User: The target is the flagellar protein FlgN from Lachnospiraceae: MNEELLLEILKQYRKQYNHVNEISRITRELETALQRNDTVSVQLLLGMRGEEMAEADGCRKNIRILSENVQEEDRERMERLLCAEPEVIRMEEGLTRQESSFLNQISDMHQKIKGILKAVVEVDKVLSKRLAGEKSYYVS

The starting design is an antibody Fv: VH: QVQLVQSGAEVKKPGASVKVSCKAFGYTFIGFPMHWVRQAPGQGLEWVGWIKTRSGETNYAQKFQGRVTMTRDTSISTAYMELSRLRSDDTAVYYCARESDKTGNGLIWGQGTMVTVSS VL: DIQMTQSPSSVSASVGDRVTIACRASESVIWSLNWYQQRPGKAPQLLIYADEDLESGVPSRFSGSGSGTDFTLTINSLQPEDFATYYCQQMRSDPLTFGGGTKLEIK

Here is the predicted structure of the unmutated complex.
């Protein structure tokens, strides 16, 4: 497994995490603006969130491209270990300490991103009833 | 809660050996490599090596090659470090430290074992 | 081997001050740089891992930053319990290596 490839994937996950945190923050502000009937702020916030969603999607696409840049002999290991539970990574034989560290950091970022997006989706279901047909931009 | 409990202080003469134990509590012992780090009085921290608790595979700092042996007994969740042919400059506190479960970055330390080597 | 250079070797500061400790690696250790606090007579305790991530239970006045070879530990609003020695440490590659330490004395 290539340590430099894992590092590049980790860079993308850390970027995605930052954008997803912004999506969460903006979604909370949307909720407040809707409660106030502040239509100007709602439109501005929807635009800002859309930009963050596009950035997060770009990171997801880059991760897919990077993960496909693995040698065929390592493909099964990459598929099994990328975003695996920490226990699975710890039990894997033949990883260097740094490969294990990067895989664990990737797993941690992935779980945090999933948790935040799940929470955002639940809030957005409520907001959709108030937004008069506004579409959700979330990836499921 | 993760806890590493080390054996008590040792006083040794030059040329002797010492074996320090480190008993693990509060986690699955075989899932985490164990490191050993020492600190001479008033000095900084020096890595001695690690042992993979599952396989028993080891990696030692060059300075300690041929004098250190790390082992473990998985049935009692205990790691050991044995240092042979002791010299006065081996006088130090010896720590066991487990790798963090978050990233494999960072160490969680035992309380330390003072080893004093004096003629 | 990756050499870790830590500065200053000691610093004296008052309660409430902001203190900055520097650590330089001889090659990139990005997301593999840790900071420890060691109080007199005690084992080191993990403060920051992976350059800037705060360990659970560590006060928010501690922060880490860095860019692969140059890292900083910052203590905002210094407290009396922060009297200790601080070490940086890389886990990028074996052998694991530590900075020489920074002794923080509080007036």
């Amino acid at each position: 497994m290539n340590e430099e490839l894992l590092l590049e994937i980790l860079k993308q996950y850390r970027k995605q995490y930052n954008h997803v945190n912004e999506i969460s923050r903006i979604t909370r502000e949307l909720e407040t603006a809707l409660q106030r009937n502040d239509t100007v702020s709602v439109q501005l916030l929807l635009g800002m969130r859309g930009e963050e969603m596009a950035e997060a999607d770009g990171c997801r696409k880059n991760i897919r491209i990077l993960s496909e840049n693995v040698q065929e002999e390592d493909r099964e290991r990459m598929e099994r270990l990328l975003c695996a539970e920490p226990e699975v990574i710890r039990m894997e034989e033949g990883l260097t300490r740094q490969e294990s560290s990067f895989l664990n950091q990737i797993s941690d970022m992935h779980q945090k991103i999933k948790g935040i997006l799940k929470a955002v989706v639940e809030v957005d279901k409520v907001l959709s009833k108030r937004l008069a047909g506004e579409k959700s931009y979330y990836v499921s | 809660q993760v806890q590493l409990v080390q054996s008590g202080a040792e006083v040794k003469k030059p040329g002797a050996s010492v074996k320090v134990s480190c008993k693990a509590f509060g986690y699955t012992f075989i899932g985490f490599p164990m490191h050993w780090v020492r600190q001479a009085p008033g000095q900084g921290l020096e890595w001695v090596g690690w042992i993979k608790t599952r396989s028993g595979e080891t990696n030692y700092a060059q300075k300690f090659q041929g004098r250190v042996t790390m082992t473990r007994d998985t049935s009692i969740s205990t790691a050991y470090m044995e240092l042979s042919r002791l010299r006065s400059d081996d006088t130090a506190v010896y720590y066991c430290a487990r790798e963090s479960d978050k990233t494999g970055n960072g160490l969680i330390w035992g309380q330390g074992t003072m080893v004093t080597v004096s003629s | 081997d990756i050499q870790m250079t830590q500065s200053p070797s000691s610093v004296s500061a008052s309660v409430g001050d902001r203190v900055t400790i520097a650590c330089r690696a001889s090659e990139s250790v990005i997301w593999s740089l840790n900071w420890y606090q060691q109080r007199p007579g005690k084992a080191p305790q993990l403060l920051i891992y992976a350059d800037e991530d705060l360990e659970s239970g560590v006060p928010s006045r501690f922060s880490g930053s860095g860019s692969g070879t140059d890292f900083t530990l910052t203590i905002n609003s210094l407290q009396p319990e922060d009297f200790a020695t601080y070490y940086c440490q890389q886990m990028r590659s074996d052998p694991l290596t530590f900075g020489g330490g920074t002794k923080l004395e509080i007036k």

How does it sit on the target?

Expert: The structures and the effects of mutations are all computed, not measured. Numbering is sequential along each chain, with HC and LC marking the binder's heavy and light chains.

LC Trp31 lies against target Leu7, Leu10, Lys11 and Arg14 and makes a backbone hydrogen bond to target Gln105. Salt bridges join LC Arg92 to target Glu3 and Glu4, LC Asp53 to target Arg14, and LC Asp94 to target Arg97. The HC loops meet target Arg90, Met91, Arg97, Ser101 and Gln105.

User: Following LC Trp31Asp, how does binding compare with the start?

Expert: It is predicted to be far worse. No reliable pose emerges, but a short, charged side chain probably cannot replace a broad ring against the target's two leucines.

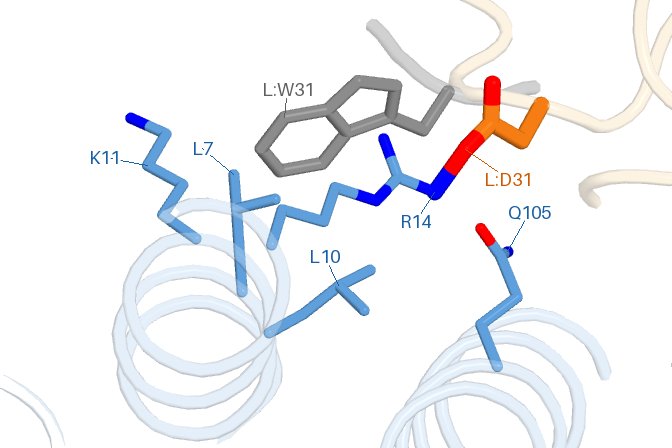
LC Trp31Asp, with the old side chain gray, the new one orange, and target Leu7, Leu10, Lys11, Arg14 and Gln105 blue. Dashes in these pictures mark polar contacts in a single prediction; some don't hold up in repeat predictions, and the text doesn't count them.

User: True or false: HC Arg54Ser strengthens binding.

Expert: False; predicted binding is essentially unchanged, so the start remains the best design so far. This CDR-H2 arginine rests on target Met91, which serine hardly reaches, suggesting that the contact contributes little in this design.

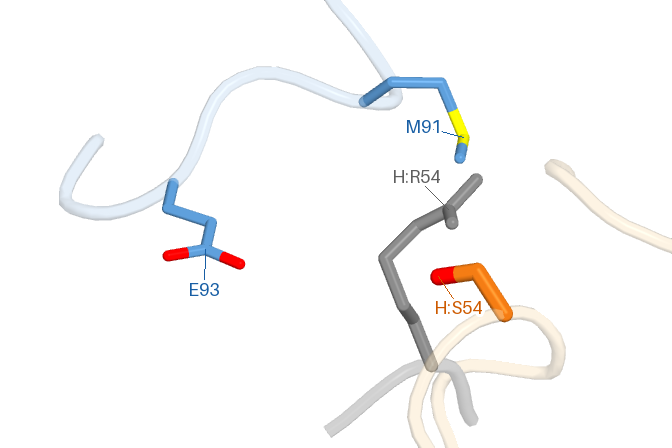
HC Arg54Ser beside target Met91 and Glu93.

User: What's the verdict on LC Met91Glu/Arg92Tyr?

Expert: Unfavorable: weaker predicted binding, and neither mutation is kept. In CDR-L3, the LC Met91 backbone bonds to target Arg97, while LC Arg92 pairs with target Glu3 and Glu4. The candidate cannot be placed with confidence. A more negative loop may suit those glutamates poorly, but neither mutation can be blamed alone.

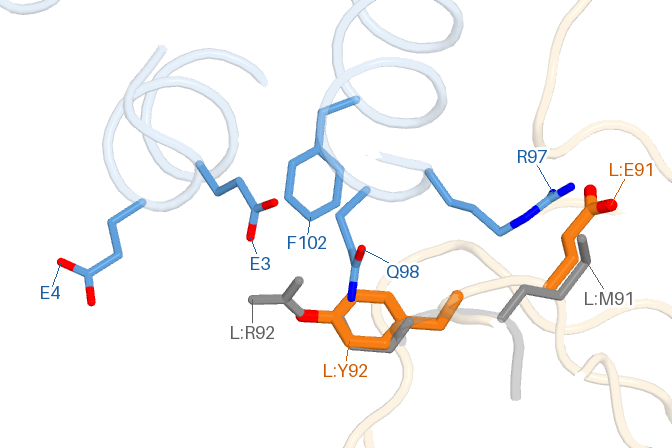
LC Met91Glu/Arg92Tyr with target Glu3, Glu4, Arg97, Gln98 and Phe102.

User: Does LC Trp31Phe/Arg92Tyr disrupt association with the target?

Expert: No, modelled association improves, making this the best design so far. LC Phe31 keeps tryptophan's contacts except target Lys11. LC Tyr92 gives up the salt bridges but stays against target Gln98, adding a backbone hydrogen bond to it. Elsewhere, HC Glu99 gains a salt bridge to target Arg97, while some hydrogen bonds disappear. The credit belongs to the pair.

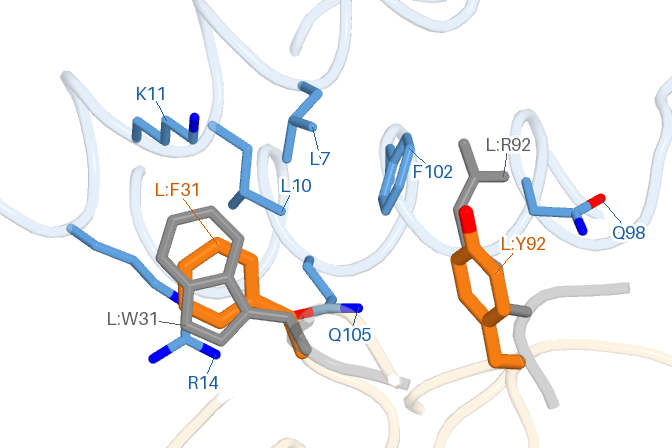
LC Trp31Phe/Arg92Tyr with target Leu7, Leu10, Arg14, Gln98 and Phe102.

User: Relative to that design, is HC Pro33Tyr a tighter or a looser binder?

Expert: Tighter, by prediction, and it is carried forward. Proline at this CDR-H1 position has no lasting target contact. Tyrosine lies against target Arg97 and hydrogen-bonds to its backbone, so both ring and hydroxyl plausibly help. HC Trp50 also settles against that arginine, and HC Arg54 bonds to the backbone of target Met91.

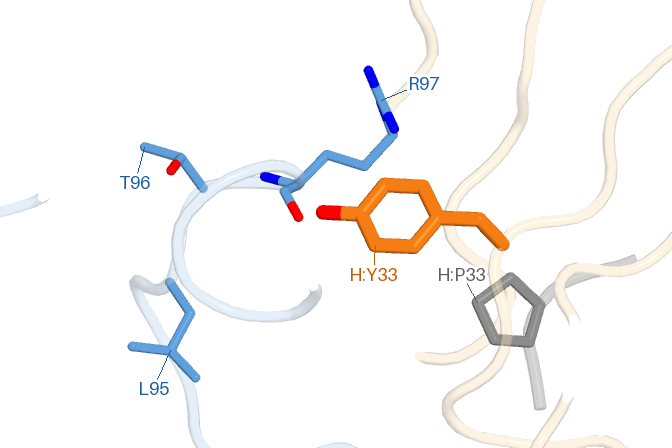
HC Pro33Tyr near target Leu95, Thr96 and Arg97.

User: Does LC Tyr92Glu improve recognition of the target?

Expert: No, predicted recognition worsens, so tyrosine stays. Glutamate keeps the backbone bond to target Gln98 but loses the ring's packing against target Gln98 and Phe102. Target Arg97 also loses its HC Trp50 contact and HC Glu99 salt bridge. Repulsion from target Glu3 and Glu4 may add to the cost.

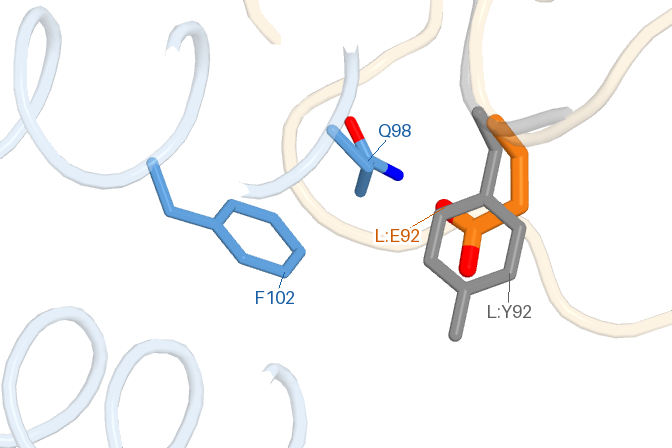
LC Tyr92Glu beside target Gln98 and Phe102.

User: Following HC Lys102Glu/LC Tyr92Arg, how does the candidate compare with the best design so far?

Expert: It is predicted to bind better, and both mutations are kept. LC Arg92 recovers the salt bridges to target Glu3 and Glu4 while packing against target Gln98 and Phe102. HC residue 102, in CDR-H3, only grazes target Asn104 and Asp108 before and after. Arginine offers the more visible explanation, but its effect is not isolated.

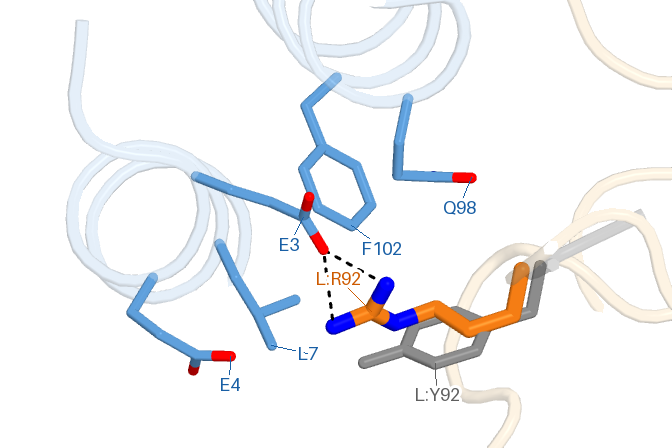
LC Tyr92Arg with target Glu3, Glu4, Leu7, Gln98 and Phe102.

User: True or false: LC Ser32Thr strengthens binding.

Expert: False; computed binding is about the same, and serine stays. It skims target Gln98, Phe102 and Gln105 from CDR-L1, and threonine skims only Phe102, so the added methyl group apparently finds little to hold.

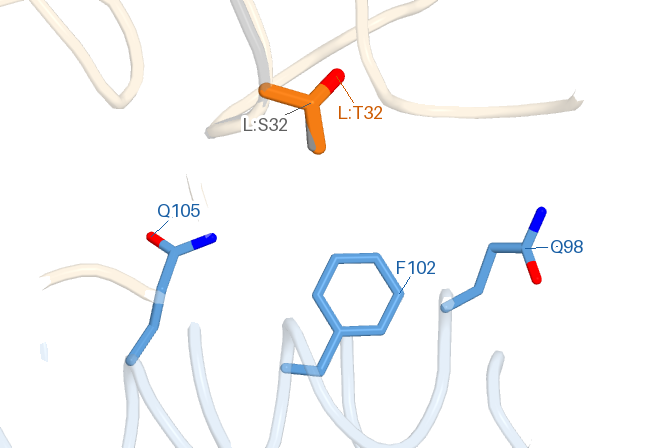
LC Ser32Thr near target Gln98, Phe102 and Gln105.

User: What's the verdict on HC Tyr33Ala?

Expert: Unfavorable: much weaker predicted binding, so it is dropped. Alanine loses both the packing and the hydrogen bond with target Arg97, and HC Trp50 loses that residue too. New contacts from HC Thr103 to target Ser101 and Gln105 evidently do not compensate.

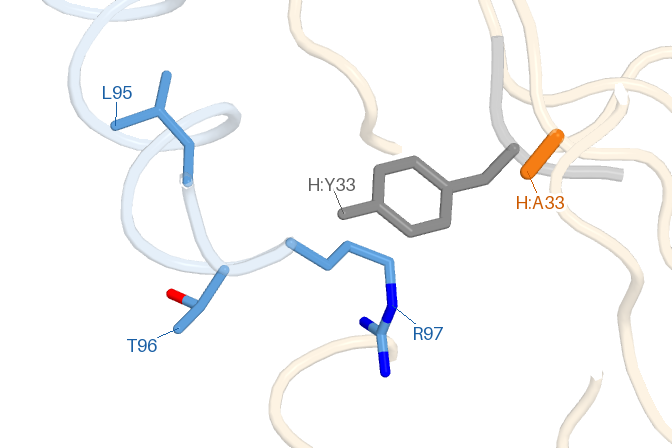
HC Tyr33Ala near target Leu95, Thr96 and Arg97.

User: Does HC Gly104His/LC Phe31Ser disrupt association?

Expert: Yes, modelled association weakens, and neither is kept. HC His104 retains the backbone bond to target Ser101 and adds packing and a hydrogen bond with target Asn104. LC Ser31 retains its backbone bond to target Gln105 but leaves target Leu7, Leu10, Lys11 and Arg14. Losing the ring is the likelier cause, though histidine's own effect is unknown.

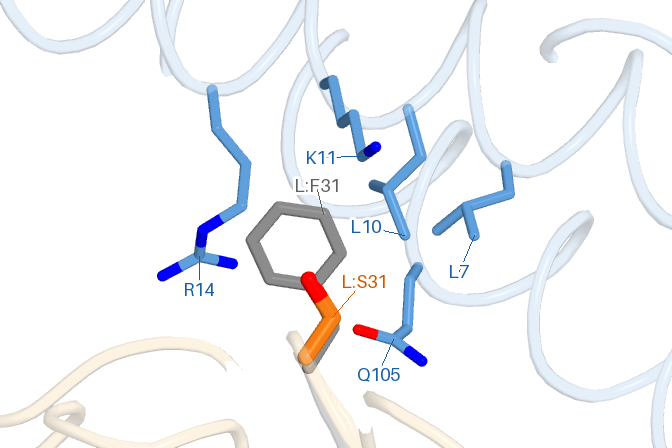
LC Phe31Ser with target Leu7, Leu10, Lys11, Arg14 and Gln105.

User: Is HC Tyr33Pro/Thr103Glu tighter or looser than the best design so far?

Expert: Far looser, by prediction, so it is set aside. With proline, both HC residue 33 and HC Trp50 lose hold of target Arg97. HC Thr103 rests on target Asp108, whereas glutamate merely brushes target Ser101, Asn104 and Gln105. The alanine candidate suggests that losing tyrosine could suffice, though an acid near target Asp108 may also hurt.

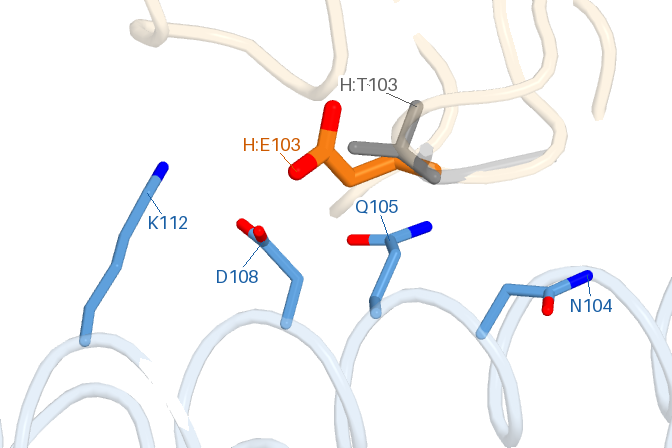
HC Thr103Glu with target Asn104, Gln105, Asp108 and Lys112.

User: Does LC Ser93Thr improve recognition?

Expert: No; predicted recognition is essentially unaffected, and serine stays. It has only glancing contact with target Arg97 and Gln98, and threonine only with Arg97, so this CDR-L3 position seems peripheral.

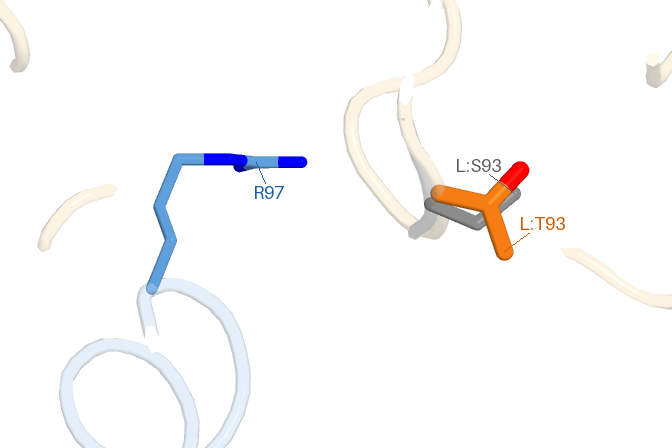
LC Ser93Thr beside target Arg97.

User: Following HC Gly31Tyr, how does binding compare?

Expert: It is predicted to be comparable, so glycine stays. Glycine scarcely meets target Arg90 and Met91, while tyrosine in this CDR-H1 spot lies against both and target Glu87. CDR-H3 gains hydrogen bonds too. The contacts do not explain the lack of improvement.

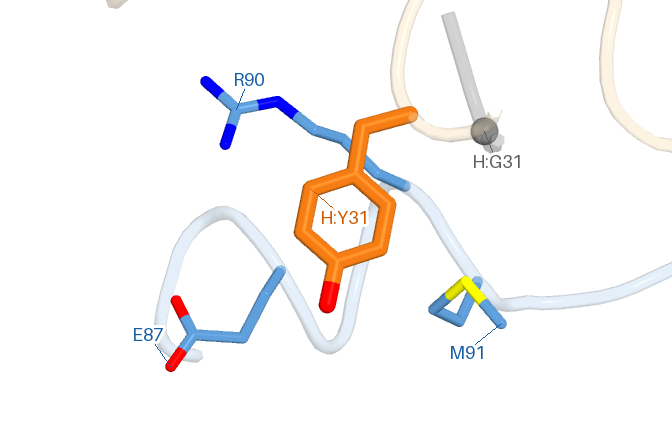
HC Gly31Tyr with target Glu87, Arg90 and Met91.

User: True or false: HC Asp101Ser strengthens binding.

Expert: True, predicted binding improves, giving a new best design so far. The CDR-H3 aspartate makes no stable target contact, whereas serine nestles against target Arg90 and hydrogen-bonds to it. HC Arg54 also regains its bond to the backbone of target Met91. A small neutral hydroxyl may fit here better than a carboxylate, despite the arginine's positive charge.

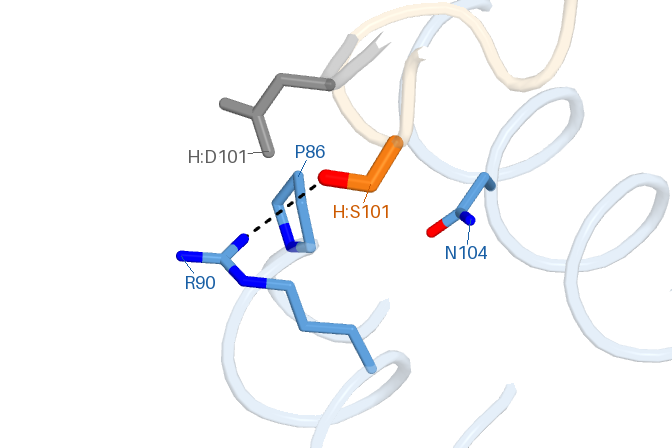
HC Asp101Ser near target Pro86, Arg90 and Asn104.

User: What's the verdict on LC Phe31Asn/Arg92His?

Expert: Unfavorable: far weaker computed binding, and both are dropped. LC Asn31 hydrogen-bonds to target Arg14 and Gln105, but of the ring's packing partners it keeps only target Leu10. LC His92 contacts target Leu7, Gln98 and Phe102 but lacks arginine's salt bridge to target Glu3. The new bonds seem a poor exchange for ring and charge, though the two effects cannot be separated.

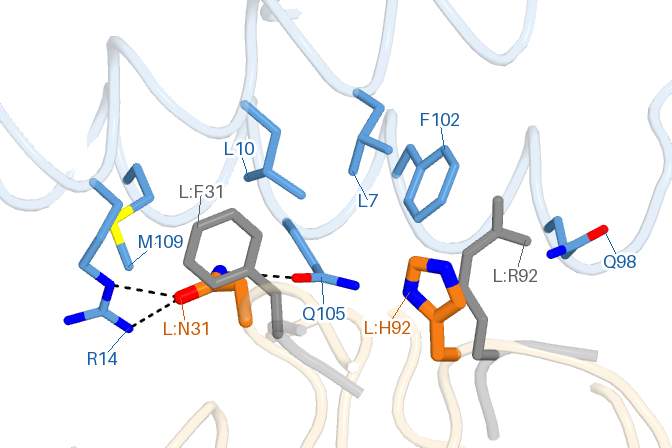
LC Phe31Asn/Arg92His with target Leu7, Leu10, Arg14, Gln98, Phe102 and Gln105.

User: Does HC Arg54Trp disrupt association?

Expert: Yes, predicted association is severely weakened, so arginine stays. In this design it lies against target Met91 and Glu93, bonding to the former's backbone and forming a salt bridge with the latter. Tryptophan finds no steady contact, and the bond from HC Ser101 to target Arg90 also goes. Since serine is tolerated at HC 54 in the starting design, the cost may reflect tryptophan's bulk, arginine's larger role here, or both.

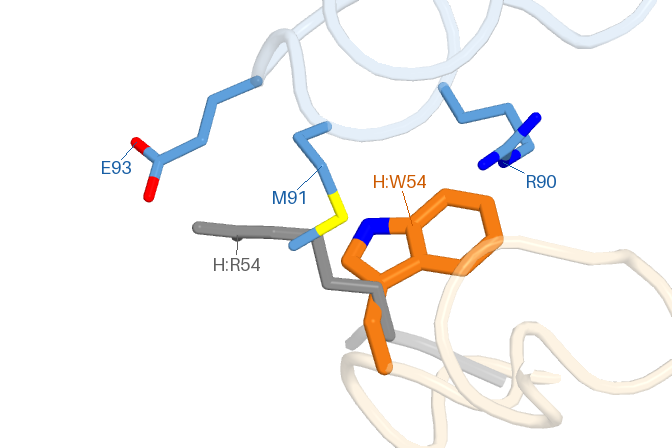
HC Arg54Trp beside target Arg90, Met91 and Glu93.

User: Which design is best overall?

Expert: The one carrying HC Pro33Tyr/Asp101Ser/Lys102Glu and LC Trp31Phe: VH: QVQLVQSGAEVKKPGASVKVSCKAFGYTFIGFYMHWVRQAPGQGLEWVGWIKTRSGETNYAQKFQGRVTMTRDTSISTAYMELSRLRSDDTAVYYCARESSETGNGLIWGQGTMVTVSS VL: DIQMTQSPSSVSASVGDRVTIACRASESVIFSLNWYQQRPGKAPQLLIYADEDLESGVPSRFSGSGSGTDFTLTINSLQPEDFATYYCQQMRSDPLTFGGGTKLEIK

It is predicted to bind far better than the start, with a confidently modelled interface.

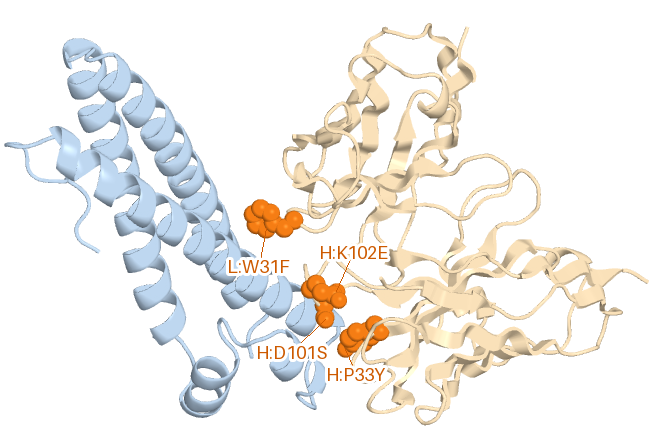
The whole final complex, with the target pale blue, the binder pale orange and side chains that differ from the start as orange spheres.

User: What does this target want from a binder?

Expert: The predictions favor two aromatic anchors: phenylalanine or tryptophan at LC 31 over target Leu7, Leu10, Lys11 and Arg14, and tyrosine at HC 33 against target Arg97. HC Trp50, HC Glu99 and LC Asp94 surround that arginine with further packing and negative charge.

They also favor a small polar serine at HC 101 for target Arg90, and arginines at LC 92 and HC 54 facing target Glu3 and Glu93, respectively. Tyrosine is workable at LC 92, where it too covers target Gln98 and Phe102.

They disfavor small polar or acidic residues at LC 31, removing the ring at HC 33, glutamate at LC 92 and tryptophan at HC 54. The larger side chains tried at LC 32, LC 93 and HC 31 bring no predicted gain, even where they add contacts.